The target is a protein from Eubacteriales bacteria that contains a LuxR-type helix-turn-helix domain, and the sequence used here may cover only part of it.

Target sequence: MSWIDKIRMKKSRLGQPNFYENNGAYQQRLSLLTTLEYKIFMFLREGFSTEECSQRLNMKRSDVKAHVNSIYSKLNVISSAELIVKYREDS

The binder is a helical minibinder of 92 residues, starting from this sequence: PPPDSQLTPRERLKRAIIRTLLRIRRRIYELMVMVRRALHAIARGLAGRVPPRSATEARFQGLSTRELYRTLRTLVRMFNVVDRLLDIVDDA

Backbone model:
């Protein structure tokens, strides 16, 4: 069994291969985001904090946090670290 | 945001702490990206064919898959700790 096959067989929050889910599942989850949620998602994926998003979007931190929690639920992640690991595209 | 000269000493300290935590968080993010790139290169059969963008990335590219996952797990934990610290300071 190749190590690629082992990666594809399992998901994990802590460095196991959740980012090896097929592209269709990721694209379907991304389609659930509202326009504002997608904009916040792009900031989160680039490593911006909720504080930095609040400043750049001129939004209250509480409002940004609420949207971030919605994004986590829709993308099936528990943190921005997991979002970065799973949804950061390779160049 | 207002300049430091318009802030109380407590507000200046809070801003300084937040700036420091954000710099640390950014560095951890950069390290996570490097480790993730190394793992993706291995998964795509491109190990040894992706030029590193820094000496640090070159070191990650020399690690095994197991070592890379362990490193990524540690970085994720550190990132989450910094995020919790930012929430605490912001609420103070």
């Amino acid at each position: 069994m190749s190590w690629i096959d082992k990666i594809r067989m399992k998901k994990s929050r802590l460095g196991q291969p959740n980012f090896y889910e097929n592209n269709g599942a990721y694209q379907q989850r991304l389609s659930l985001l509202t326009t504002l949620e997608y904009k916040i998602f792009m900031f989160l994926r680039e490593g911006f904090s909720t504080e930095e998003c609040s400043q750049r979007l001129n939004m209250k931190r509480s409002d940004v946090k609420a949207h971030v929690n919605s994004i986590y639920s829709k993308l099936n992640v528990i943190s921005s670290a997991e979002l970065i690991v799973k949804y950061r595209e390779d160049s | 945001p207002p300049p430091d000269s318009q802030l109380t000493p407590r507000e200046r300290l809070k801003r300084a702490i937040i700036r420091t935590l954000l710099r640390i968080r950014r560095r951890i993010y950069e390290l996570m990206v490097m480790v993730r790139r190394a793992l993706h290169a291995i998964a795509r059969g491109l190990a040894g064919r992706v030029p590193p963008r820094s000496a640090t990335e070159a070191r990650f590219q020399g690690l095994s898959t197991r070592e890379l996952y362990r490193t990524l797990r540690t970085l994720v934990r550190m990132f989450n700790v910094v995020d919790r610290l930012l929430d605490i300071v912001d609420d103070a």

The site includes the target's helical residues R45, E46, E51, E52, R61, K65, S80, A81, I84 and V85, along with loops around P17–E21, G47–S49 and R88–S91. The binder faces it with helices 1 and 3. All structures and outcomes here come from a structural model, so they are plausible predictions that no experiment has checked.

What happens with R25E, in binder helix 1? Predicted binding is much weaker than for the starting design. The arginine hydrogen-bonds to the target's G47 backbone and to S80, and lies against S49. With glutamate, the model finds no reliable placement for the binder. Glutamate is shorter and cannot donate those hydrogen bonds, which may explain the loss.

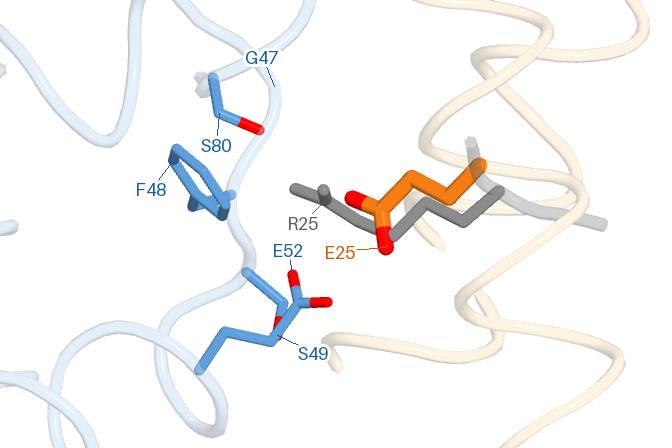
R25E laid onto the earlier pose, with the old side chain in gray, the new one in orange, and target residues including G47, S49 and S80 in blue. The close-ups each come from a single predicted structure, whose polar contacts are dashed; the discussion ignores those that don't recur across predictions.

How does F79S, in helix 3, fare? The modelled interface deteriorates sharply. The phenylalanine ring covers the target's S80, A81 and I84, whereas the serine candidate has no dependable pose. A small polar side chain probably leaves this largely nonpolar patch uncovered.

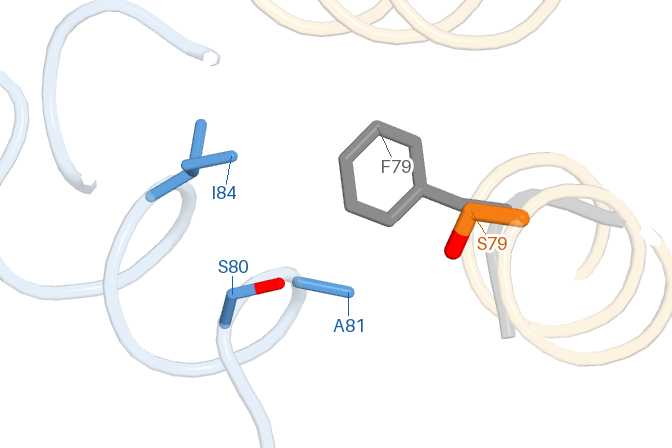
F79S superimposed on the earlier pose, beside target S80, A81 and I84.

What does R26L do? This candidate is far less likely to bind, by the model. R26 hydrogen-bonds to the backbone of target E46 and rests against G47. Leucine has no donor to offer a backbone carbonyl, a plausible reason why the binder no longer settles into a clear position.

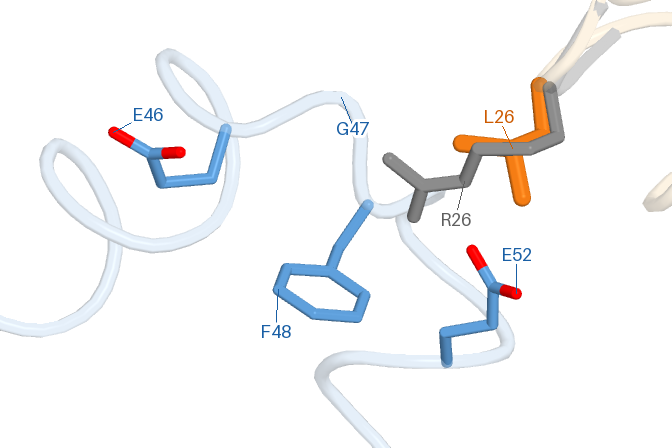
R26L laid onto the earlier pose, near target E46 and G47.

And what of R25L? The substitution is computed to be strongly unfavorable, and the binder's placement becomes uncertain. Leucine brings no negative charge, so charge reversal is unlikely to be the whole story of R25E. Both substitutions give up the arginine's hydrogen bonds to target G47 and S80.

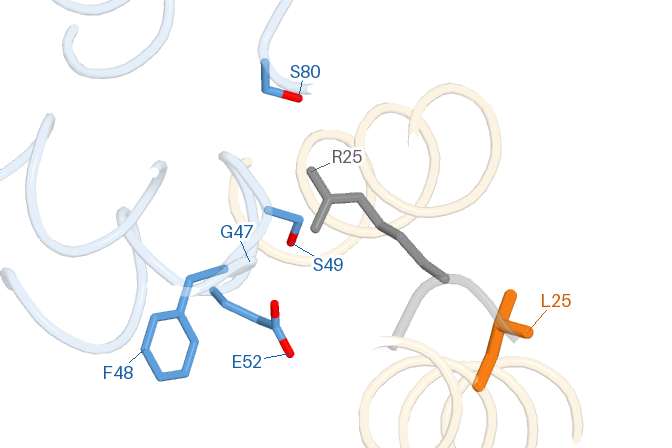
R25L placed on the earlier pose, with target G47, S49 and S80.

What follows when R26M and A43L are made together in helix 1? Predicted binding is far weaker, and no trustworthy pose emerges. Methionine is long and flexible, but cannot reproduce R26's hydrogen bond to the target's E46 backbone, while A43 has no consistent contact to lose. The result for R26L casts suspicion on position 26, although this pair cannot separate the two effects.

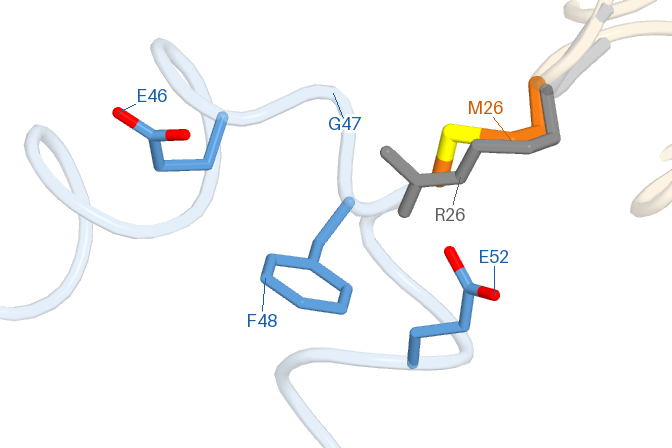
R26M overlaid on the earlier pose, near target E46 and G47.

How does the model treat R25W? The modelled interface deteriorates greatly, leaving the binder without a well-defined position. Tryptophan is large and can donate a hydrogen bond, but its rigid ring probably cannot follow arginine's path to target G47 and S80. The starting design remains the best design so far.

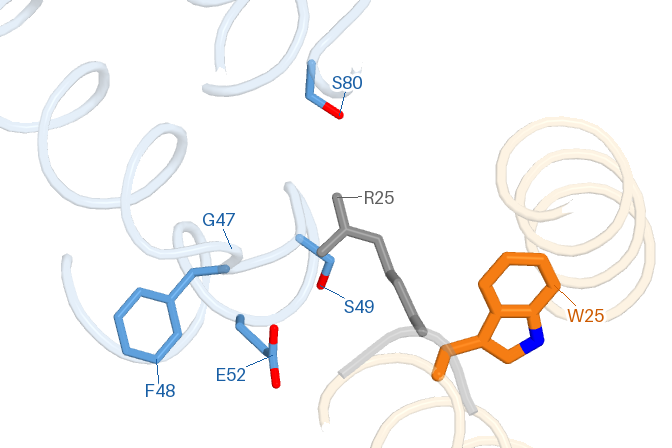
R25W laid onto the earlier pose, among target G47, S49 and S80.

What comes of pairing Y29F with H40R, both in helix 1? Predicted binding is stronger. Phenylalanine keeps the tyrosine's contacts with target E46, G47 and I84, while giving up its hydrogen bonds to the R45 backbone and R88. H40 only grazes target Y20 and D90, but arginine lies against Y20, hydrogen-bonds to its backbone and forms a salt bridge with the target's D90. Elsewhere, binder D87 gains a salt bridge to target R61, and binder L39 loses touch with target F19.

Arginine's reach and charge suit an acidic partner, and the tyrosine hydroxyl seems dispensable, but neither substitution is tested alone, so the credit belongs to the pair. Both are carried forward in the best design so far.

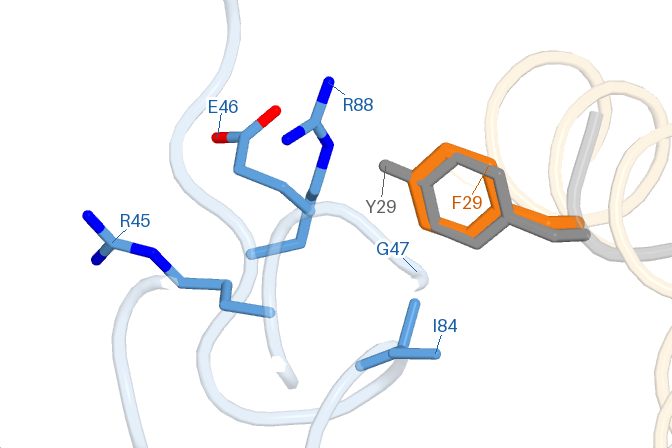
Y29F with target R45, E46, G47, I84 and R88.

What is the effect of V76N, in helix 3? It is computed to be highly unfavorable against the best design so far. Valine makes a nonpolar contact with target A81, and the asparagine candidate cannot be placed with confidence. An amide pressed against a methyl group has no hydrogen-bonding partner there, which is a likely cost.

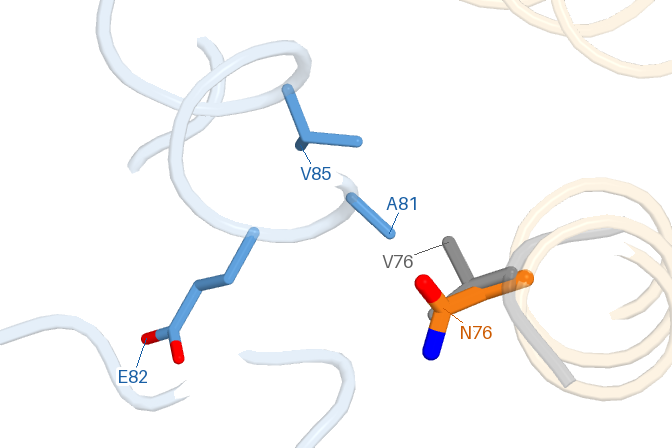
V76N superimposed on the earlier pose, near target A81, E82 and V85.

How about Y69M, in the same helix? Predicted binding is essentially unchanged. Tyrosine lies against target P17 and F19, while methionine touches F19 and Y20, and binder N80 picks up a hydrogen bond to target S79. This loop seems to accept either side chain as a nonpolar partner. The substitution is not kept.

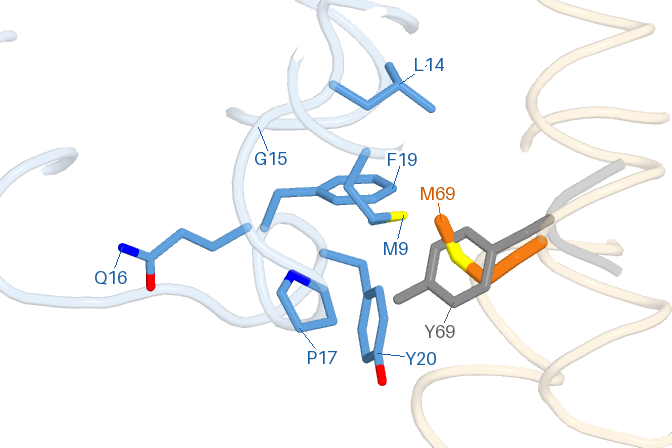
Y69M beside the target loop that includes P17, F19 and Y20.

What does L72P bring to helix 3? The candidate is less likely to bind, by the model. Leucine's contact with target V85 disappears and the binder shifts. Binder M32 leaves target A81 and I84, and binder R26 no longer rests on G47. Binder F29 now touches target R88 and binder D90 pairs with target K65, but binder R37 comes close to the like-charged R88. Proline lacks the backbone hydrogen that a helix needs, so distortion may add to the cost of the lost contact.

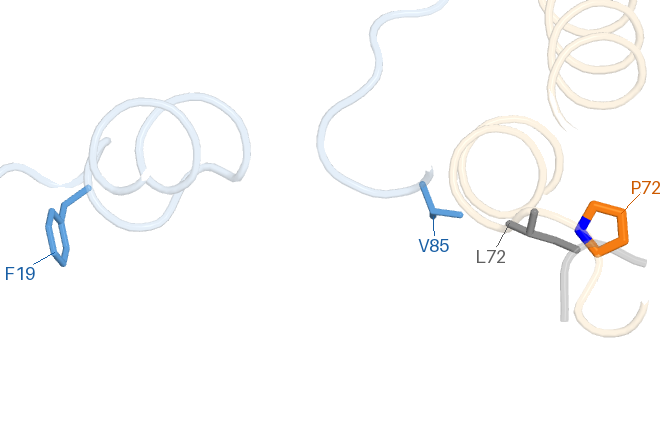
L72P with target F19 and V85.

What if L22Y and R44N are combined in helix 1? The modelled interface deteriorates. L22 only brushes target S49 and E52, whereas tyrosine lies against both and hydrogen-bonds to S49. Asparagine, however, loses R44's salt bridge with target E21. Binder L39 regains target F19, but binder R26 stops resting on G47 and binder D87 loses its bridge to target R61. The lost charge pairs may outweigh the new contacts, though neither substitution can be blamed alone.

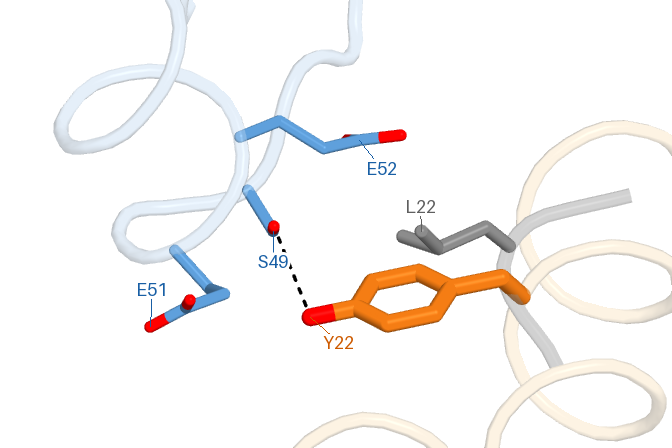
L22Y near target S49, E51 and E52.

Where do L22I and F79W together leave the design? By the model, it is about as likely to bind as the best design so far. Isoleucine sits against target E52. Tryptophan keeps contact with A81 and I84, extends to G47 and hydrogen-bonds to S80. Binder R25 gains a hydrogen bond to the target's F48 backbone, while binder R26 loses its hold on G47 and binder M32 leaves A81. Gains and losses appear to cancel, and neither substitution is kept. Set beside F79S, this suggests that position 79 wants a large ring.

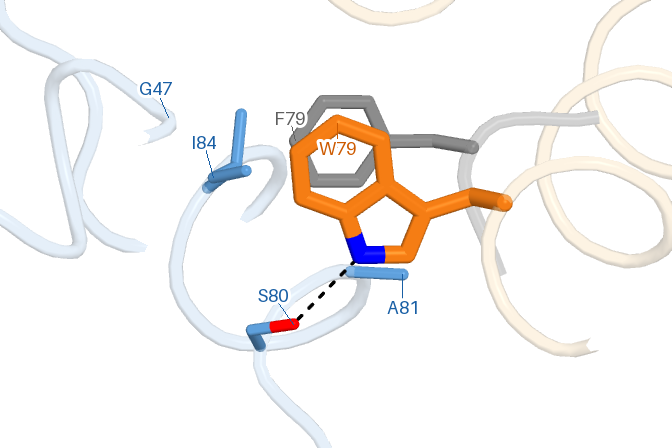
F79W with target G47, S80, A81 and I84.

How do L22Q and R26L fare as a pair? Predicted binding is much weaker, with no convincing pose. L22's contacts with target S49 and E52 are marginal, whereas R26 in this design hydrogen-bonds to the backbones of both E46 and G47. R26L alone is very costly in the starting design, so it could account for this result, and we learn little about glutamine at 22.

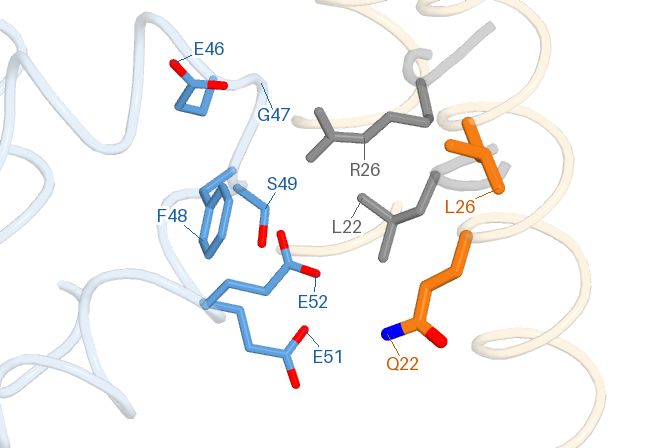
R26L and L22Q near target E46, G47, S49 and E52.

What happens with D83A, in helix 3? The substitution is computed to be unfavorable. Aspartate accepts a hydrogen bond from target S80, and alanine makes no lasting contact. Binder R26 also loses its hydrogen bond and close contact with target G47, so the aspartate may help to steady the neighboring interface.

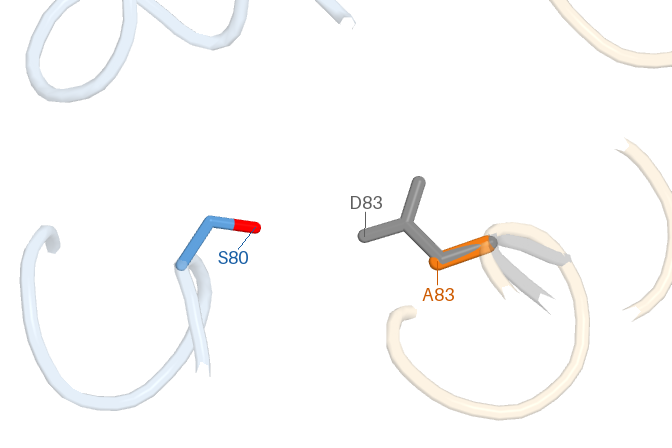
D83A beside target S80.

And D4E, in a loop near the binder's N-terminus? The modelled interface holds about level. Neither side chain makes a persistent contact with the target and the charge is the same, so little change is to be expected. The design keeps D4.

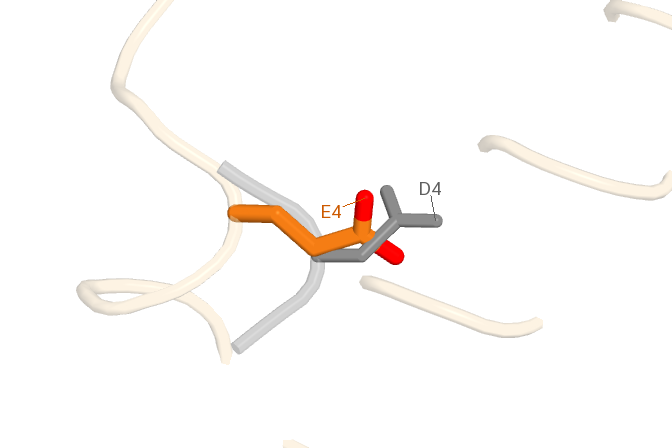
D4E, with no target residue near enough to be drawn.

What does the model make of R25N? The candidate is far less likely to bind, and its position on the target is unresolved. In the best design so far, R25 hydrogen-bonds to the target's G47 backbone and lies along S49. Asparagine can donate hydrogen bonds but is short and neutral. Together with the glutamate, leucine and tryptophan candidates, it suggests that this position depends on arginine's combination of reach, flexibility and a positively charged donor group.

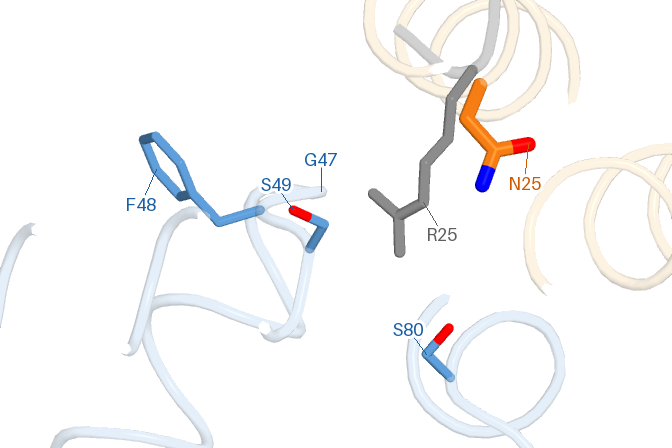
R25N laid onto the earlier pose, with target G47, S49 and S80.

What is the result of R36L, in helix 1? The modelled interface improves. The arginine touches target V85 and R88, hydrogen-bonds to their backbones and forms a salt bridge with target D90. Leucine gives up those polar interactions and nestles against P17 and V85. Meanwhile, binder R40 gains a hydrogen bond to the target's R88 backbone, and binder F29 comes against R88. A nonpolar side chain plausibly suits the proline and valine better, especially with R40 already supplying a partner for target D90. The substitution is kept.

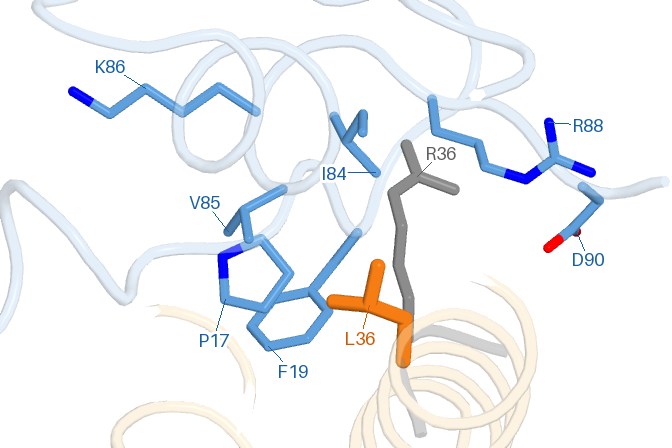
R36L among target P17, V85, R88 and D90.

The best design overall carries Y29F, R36L and H40R. Its predicted binding is much stronger than that of the starting design, and the model is confident of its interface.

Final sequence: PPPDSQLTPRERLKRAIIRTLLRIRRRIFELMVMVLRALRAIARGLAGRVPPRSATEARFQGLSTRELYRTLRTLVRMFNVVDRLLDIVDDA

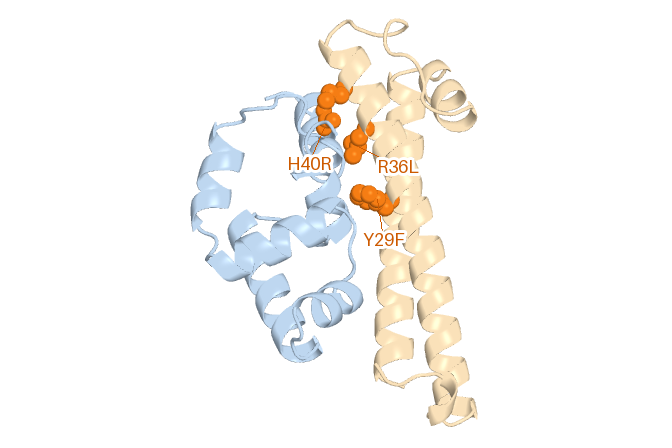
The final complex, with the target in pale blue, the binder in pale orange and the side chains that differ from the start as orange spheres.

What, then, does this target want from a binder? The predictions favor arginines at binder positions 25 and 26, hydrogen-bonding to the target's backbone at E46 and G47. They also favor nonpolar cover for the target's A81, I84 and V85, supplied by binder F29, M32, L72, V76 and a large aromatic at 79, with L36 spanning target P17 and V85. Around this core, the favored design has polar partners: binder D83 for target S80, and binder R40 and R44 for target D90 and the backbone around F19, although those arginines are changed only alongside other substitutions. Binder positions 4 and 69 tolerate the replacements tried.

The predictions argue against replacing R25 or R26, putting small polar side chains at 76 or 79, introducing proline at 72, or removing the carboxylate at 83. At position 36, with R40 in place, they favor a nonpolar fit over arginine's hydrogen bonds and salt bridge.